Nanobody changes against a bacterial AraC family transcriptional regulator

Target, an AraC family transcriptional regulator (possibly a single domain of it): MNVNQETLEKISTMSGTKLKNLFKEKYGQSITEYTQGKRMNVAETLLLNTKLPIKEIAQSVGYSSHSKFSIYYKRYKGKLPSEVRNLTCDHHNLNCDCSD

Starting nanobody, numbered sequentially along the chain: QVQLQESGGGLVQPGGSLRLSCAASGSISSANIMGWYRQTPGNQRELVATINSNGLILYADSLKGRFTISRENAENTVYLQMNSLKPEDTAIYYCKYIPLYSRPSASGYWGQGTQVTVSS

The two are predicted to dock like this:
């Protein structure tokens, strides 16, 4: 699902409350849950496909606070960013650079 | 190696528009993320927008729908259409390219930046 906040706001002239209700009816989740989930999906792609420090990944997806990013990531993905990197290191049989 | 060529910055009045472009050349991965970040003096670079090679887009919440990112995959070029510009949008805008390999390896690549100035 590739719906962004800009598109939703451009399509609707309704108040923010009406927009939120329509979005939740159509997609089964709040706008906030959708937009943050999308950020966490991009963060996961970066965790799996790059060696960027976790702090840099947080900044890249719009978080100035590394600790706040980690909390939200765990909420959405069920694991800390460092845990995801440890799980994906098995193929190389090496300690991954999971530090920031 | 990847080189990024940015263009489209400049001086504009409040309420005006600018279109930034960034062309990536060199050894371009088929899966990648390109995007725009901006920086004011004394602050870290902050997200403006990203778009991956399959079209997934992120925007910073602060944009309020005023900016649109788009991408020409055949040319490895991303664009940022900036409308309703405000003095607070004054910054150096940097293009970023992040290759996505099945074997994680490279850091991201940054352009040199292009100045956007919105006169007050």
């Amino acid at each position: 699902m590739n719906v962004n906040q800009e598109t939703l706001e451009k399509i609707s002239t309704m108040s923010g409350t009406k927009l939120k209700n329509l979005f939740k009816e159509k997609y089964g989740q709040s706008i906030t849950e959708y937009t943050q989930g999308k950020r966490m999906n991009v963060a996961e792609t970066l965790l799996l496909n790059t060696k960027l420090p976790i702090k840099e990944i947080a900044q890249s997806v719009g978080y100035s606070s590394h600790s706040k990013f980690s909390i939200y990531y765990k909420r959405y993905k069920g694991k800390l960013p460092s845990e995801v990197r440890n799980l994906t290191c098995d193929h190389h049989n090496l300690n991954c650079d999971c530090s920031d | 190696q990847v080189q990024l060529q940015e263009s489209g910055g400049g001086l504009v009045q409040p309420g005006g528009s600018l279109r930034l472009s960034c062309a990536a050349s060199g050894s371009i991965s088929s899966a990648n993320i390109m995007g725009w970040y901006r920086q004011t003096p004394g602050n870290q670079r902050e997200l403006v927008a990203t778009i991956n090679s399959n079209g997934l887009i992120l925007y910073a919440d602060s944009l309020k729908g005023r900016f649109t990112i788009s991408r020409e995959n055949a040319e490895n070029t991303v664009y940022l259409q900036m409308n309703s510009l405000k003095p607070e949008d004054t910054a150096i805008y940097y293009c970023k390219y992040i290759p996505l390999y099945s074997r994680p390896s490279a850091s991201g690549y940054w352009g040199q930046g292009t100045q956007v100035t919105v006169s007050s």

All structures and binding outcomes here were computed, and none has been measured.

Round 1. Y101L and S107P, both in CDR3, were predicted to be strongly unfavorable for binding. Nanobody Y101 had made a backbone hydrogen bond to target N49, while S107 only grazed target L52. The variant could not be placed reliably on the target, so there were no new contacts to compare. Proline restricts the backbone and may have bent the loop away from its binding shape, but the two changes were not separated. The starting design remained the baseline.

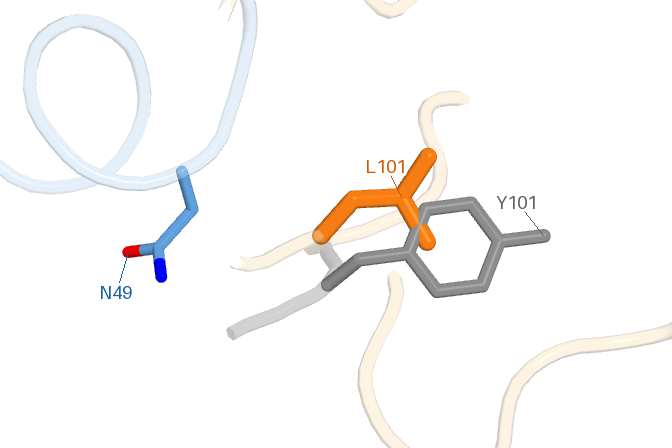
Y101L near target N49, with the variant laid onto the earlier pose (old side chain gray, new one orange, target residues blue). Here and below, any dashes link polar atoms that lie close in one sampled model; only those that persist from model to model count as bonds in the text.

Round 2. Built into the baseline, L58I in CDR2 and Y101K in CDR3 tightened predicted binding. Nanobody I58 sat against the same target residues as the leucine had: K38, R39, V42 and V61. That patch offers two valines and the aliphatic stems of two basic residues, a reasonable home for either isomer. K101 kept a main-chain hydrogen bond with target N49, which needs no particular side chain, and nanobody A106 gained contact with target K51. These small shifts did not reveal which change helped. Both were carried forward.

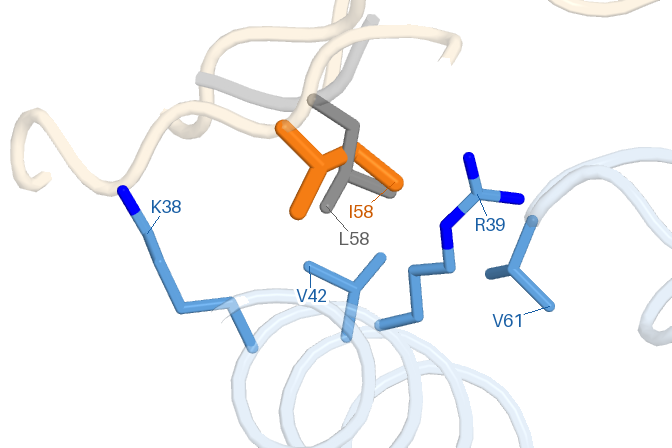
L58I with target K38, R39, V42 and V61.

Round 3. The computed effect of N52L and I57T, both in CDR2, was an improvement over the baseline. Nanobody N52 had made no consistent contact, whereas the leucine rested on target V42. Covering an exposed valine with another hydrophobic side chain is a plausible source of the gain, though it was not tested alone. T57 preserved the backbone hydrogen bond to target K38.

Nearby, nanobody L56 lost contact with target V42, and I58 with target K38. Framework Y37 moved its hydrogen bond from the backbone of target S60 to the side chain. Both changes joined the baseline.

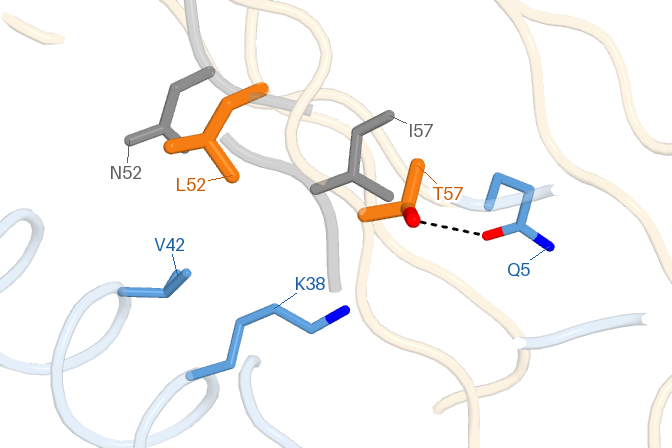
I57T and N52L with target Q5, K38 and V42.

Round 4. The prediction for I58L in CDR2 with L100K in CDR3 was severely impaired binding. Nanobody I58 had lain against target R39, V42 and V61, and L100 against target T45 and N49. The variant had no dependable pose. Since leucine had already occupied position 58 in the starting design, L100K was the likelier cause, as it put a charge where a nonpolar side chain had covered the target helix. Neither change was kept.

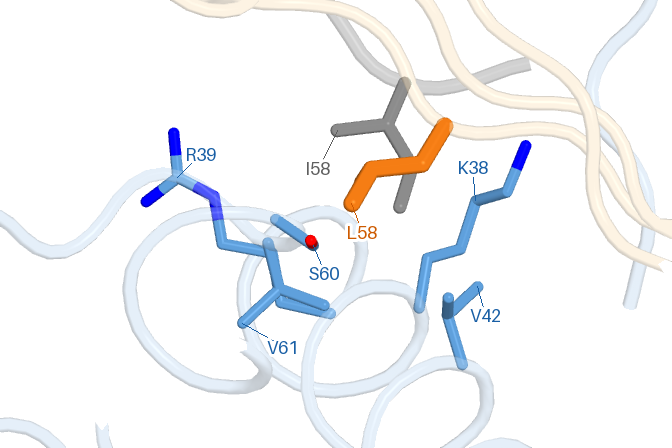
I58L with target K38, R39, V42, S60 and V61.

Round 5. K96R and I98R, both in CDR3, came out as highly unfavorable for predicted binding. Nanobody K96 had formed a salt bridge with target E56, and I98 had nestled against target L46 and L52. No trustworthy pose emerged afterward. Arginine can still pair with a glutamate, but two leucines offer its charge nothing, so I98R looked like the more disruptive change. The baseline stood.

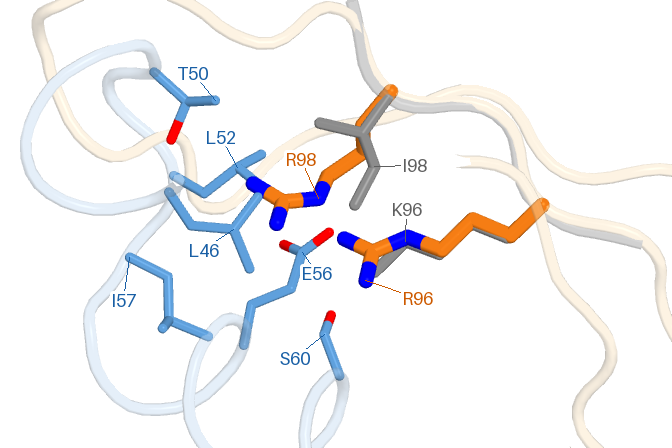
I98R and K96R laid onto the earlier pose, with target L46, T50, L52, E56, I57 and S60.

Round 6. Introducing T50H in CDR2 and S105L in CDR3 left predicted binding about the same. Nanobody T50 had hardly reached target S60, while the histidine packed against it and hydrogen bonded to its backbone. L105 lay along target N49, T50 and K51, and the main-chain hydrogen bond with K51 passed from nanobody position 105 to A106.

However, framework L47 lost target V61 and G62, and nanobody K101 lost its main-chain bond with target N49. The gains and losses may have canceled, and the pair was not adopted.

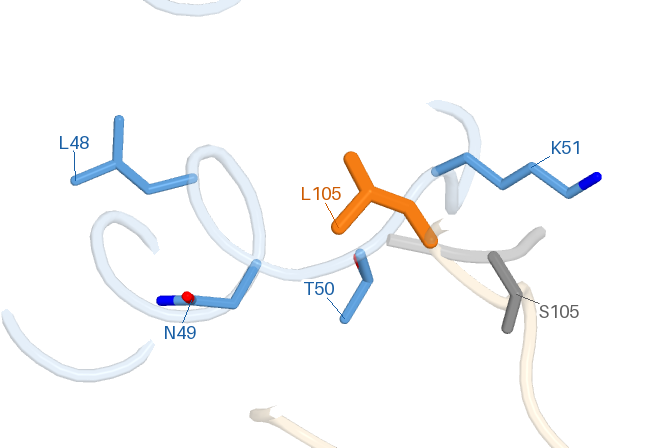
S105L with target L48, N49, T50 and K51.

Round 7. Judged against the baseline, the modeled effect of I58L in CDR2 and P104Y in CDR3 was neutral. Nanobody L58 kept target R39, V42 and V61 and added K38. P104 had rested on target N49 and T50, but the tyrosine only brushed target K51. Nanobody A106 lost its contact with that lysine, and Y37 switched back to the backbone of target S60.

Neither change was kept. Leucine being tolerated at 58 strengthened the case against L100K in round 4.

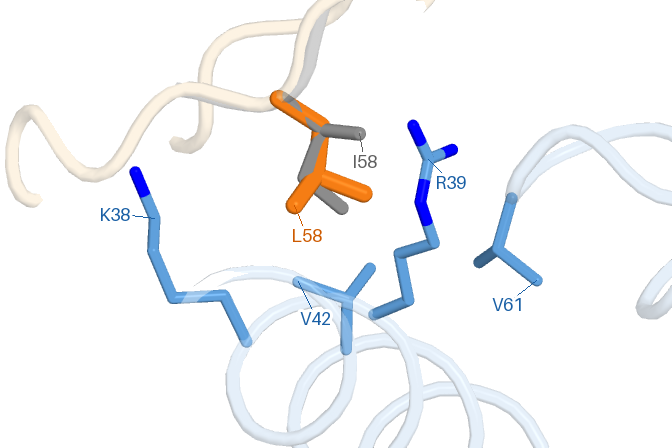
I58L with target K38, R39, V42 and V61.

Round 8. For Y59A in CDR2 with K96R in CDR3, the prediction was essentially unaltered binding. Nanobody A59 retained the backbone hydrogen bond to target R39, suggesting that the ring was dispensable. R96 kept the salt bridge with target E56 and also hydrogen bonded to target S60. Elsewhere, nanobody Y37 shifted to the S60 backbone, I58 regained target K38, and A106 lost target K51.

The baseline did not move. Either basic residue seemed to work at 96, which pointed further toward I98R as the problem in round 5.

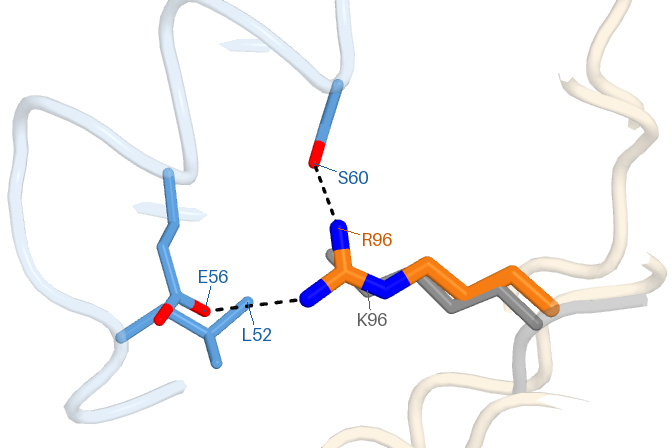
K96R with target L52, E56 and S60.

Round 9. T57D and Y59R, both in CDR2, were predicted to have a very unfavorable effect on binding. Nanobody T57 and Y59 had used their backbones to hydrogen bond to target K38 and R39, respectively, and the variant found no convincing pose. Arginine at 59 might have been repelled by these basic residues, or aspartate at 57 might have unsettled the local backbone. The contacts could not distinguish these possibilities, and both changes were dropped.

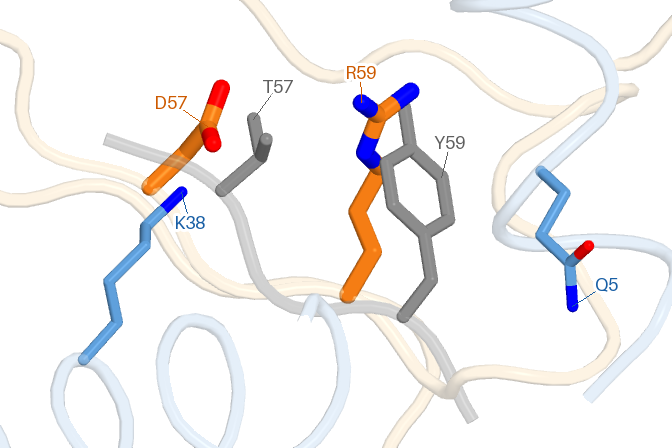
T57D and Y59R with target Q5 and K38.

Round 10. Added to the baseline, L52W in CDR2 and P99Y in CDR3 sharply loosened predicted binding. Nanobody L52 had sat on target V42, while P99 made only glancing contact with target N49 and T50. The variant's placement was too uncertain to give contacts. Tryptophan may have been too large for the space beside V42, and removing the proline may have altered the shape of CDR3. Both were discarded.

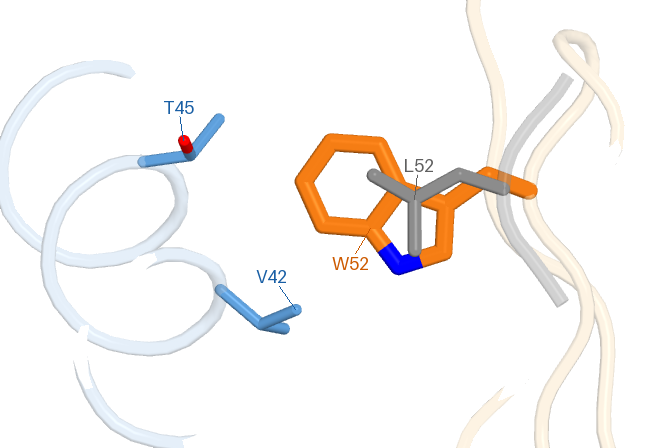
L52W with target V42 and T45.

Round 11. The computed effect of P99T and S107E, both in CDR3, was a large reduction in binding. Nanobody P99 had only skimmed target N49 and T50, as S107 had target L52, and no reliable pose remained. Such faint contacts did not explain the loss. This was the second setback involving P99, consistent with a role in shaping the loop, although a glutamate near target L52 and E56 could also have been costly. The baseline was retained.

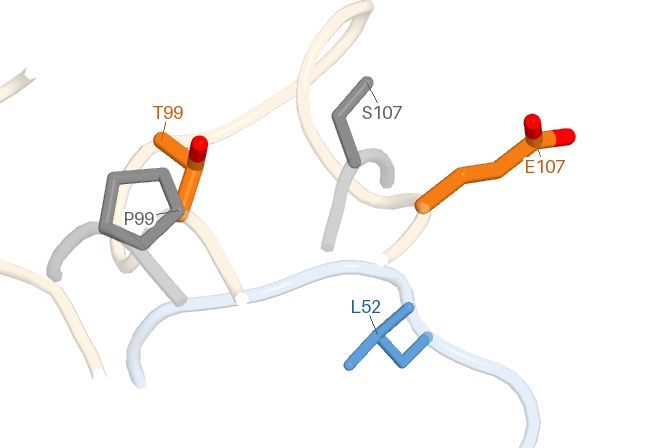
P99T and S107E with target L52.

Round 12. The prediction for K96D and I98M, both in CDR3, was badly impaired binding, and the nanobody adopted a different pose. Its K96 had paired with target E56, whereas D96 paired with target K38. Position 98 left target L46 and L52, with the methionine landing on target T35, K38 and R39.

The charge reversal probably turned attraction to E56 into repulsion, though a contribution from I98M could not be excluded. The new salt bridge belonged to a much poorer predicted arrangement, and neither change was kept.

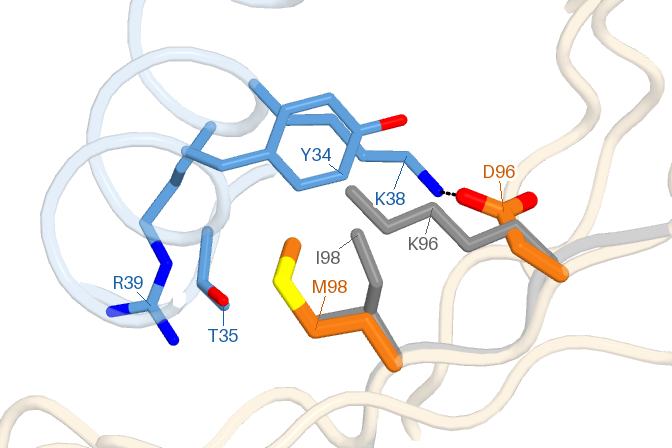
I98M and K96D with target Y34, T35, K38 and R39, with the old nanobody laid onto the new pose.

Round 13. A106T and G108L, both in CDR3, were predicted to be favorable for binding. Nanobody T106 maintained the alanine's contact with target K51. G108 had scarcely met target L52, but the leucine packed against both L52 and E56. It plausibly extended the hydrophobic cover that nanobody I98 already gave target L52, though neither change was tried alone.

Nanobody L56 also recovered target V42, I58 recovered target K38, and Y37 returned to the backbone of target S60. Both changes entered the baseline.

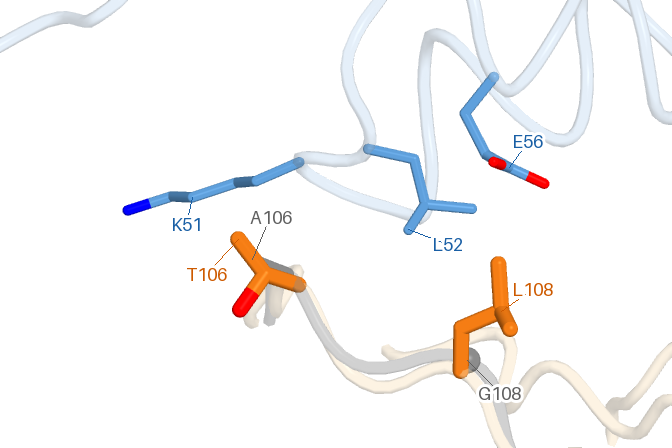
A106T and G108L with target K51, L52 and E56.

Round 14. Placed in the new baseline, I33D in CDR1 and P104V in CDR3 greatly weakened predicted binding. Nanobody I33 had leaned on target L46, and P104 on target N49 and T50. The variant yielded no credible pose. Position 104 had accepted tyrosine in round 7, so the stronger suspect was I33D, which put a carboxylate against a leucine. The pair was rejected.

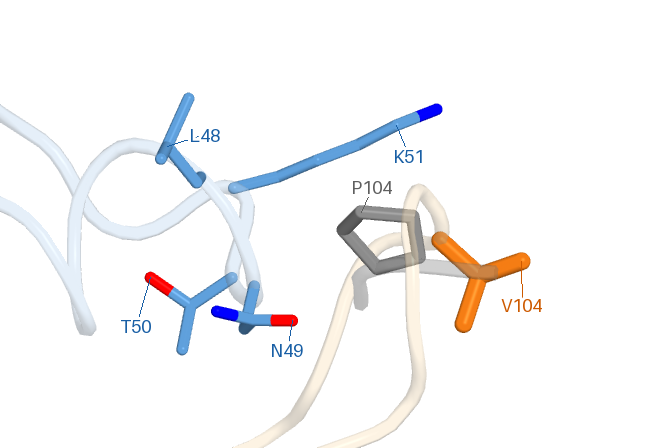
P104V laid onto the earlier pose, with target L48, N49, T50 and K51.

Round 15. Relative to the baseline, the modeled effect of L56N in CDR2 and P104K in CDR3 was neutral. Nanobody N56 gave up the leucine's contact with target V42 and found no lasting replacement. K104 kept target N49 and T50, added L48 and K51, and hydrogen bonded to the L48 backbone. These extra contacts brought no net predicted gain, and the baseline was unchanged.

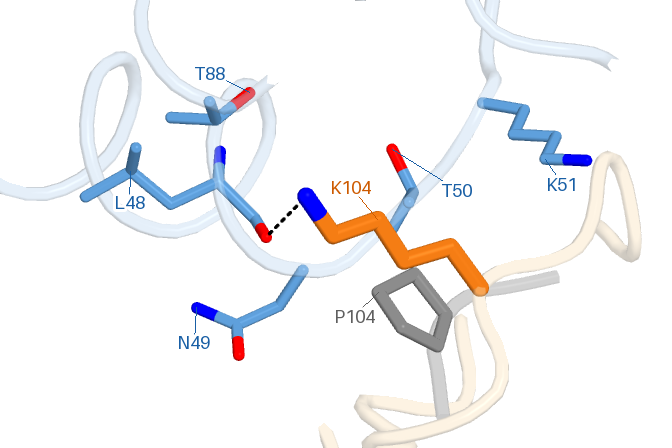
P104K with target L48, N49, T50, K51 and T88.

Round 16. For L56N in CDR2 with S107A in CDR3, predicted binding was again much the same. Nanobody N56 once more lost target V42, and A107 grazed target L52 just as the serine had. Two neutral results with L56N suggested that this leucine contributed little, perhaps because nanobody L52 and I58 already covered the valine. Neither change was carried forward.

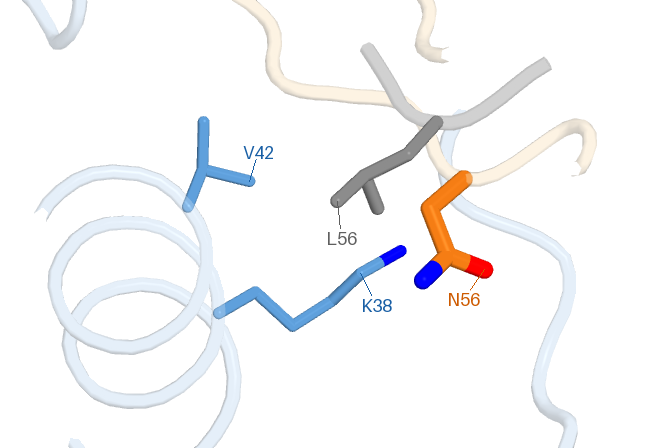
L56N with target K38 and V42.

The best design was the baseline from round 13, carrying N52L, I57T, L58I, Y101K, A106T and G108L. Its predicted binding was far better than that of the starting nanobody, with moderate confidence in the modeled interface.

Final sequence: QVQLQESGGGLVQPGGSLRLSCAASGSISSANIMGWYRQTPGNQRELVATILSNGLTIYADSLKGRFTISRENAENTVYLQMNSLKPEDTAIYYCKYIPLKSRPSTSLYWGQGTQVTVSS

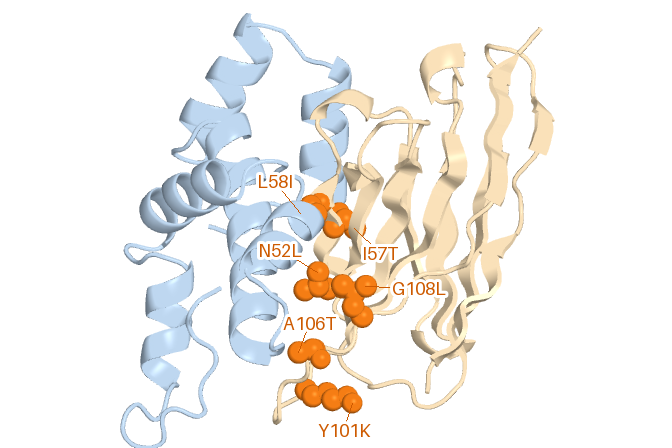
The final complex, with the target in pale blue, the nanobody in pale orange and side chains that differ from the start as orange spheres.

Since every round paired two changes, preferences at single positions remained inferences. The predictions favored medium-sized aliphatic side chains over the target's hydrophobic patches: nanobody L52 and I58 (or L58) on target V42, I33 and I98 on target L46, and I98 and L108 on target L52. Nanobody L100 covered target T45 and N49, and framework L47 covered target V61 and G62.

Around these, the favored designs had a basic residue at nanobody 96 facing target E56, along with D61 paired to target R39 and Y37 hydrogen bonded to target S60. Nanobody 57, 59, 101 and 105 bonded through their backbones to target K38, R39, N49 and K51, respectively, so loop geometry probably mattered there. Positions 56 and 104 allowed some variety.

The predictions argued against charges at nanobody 33, 98 and 100 and against an acid at 96. More tentatively, they disfavored replacing P99, tryptophan at 52, proline or glutamate at 107, and the combination of aspartate at 57 with arginine at 59.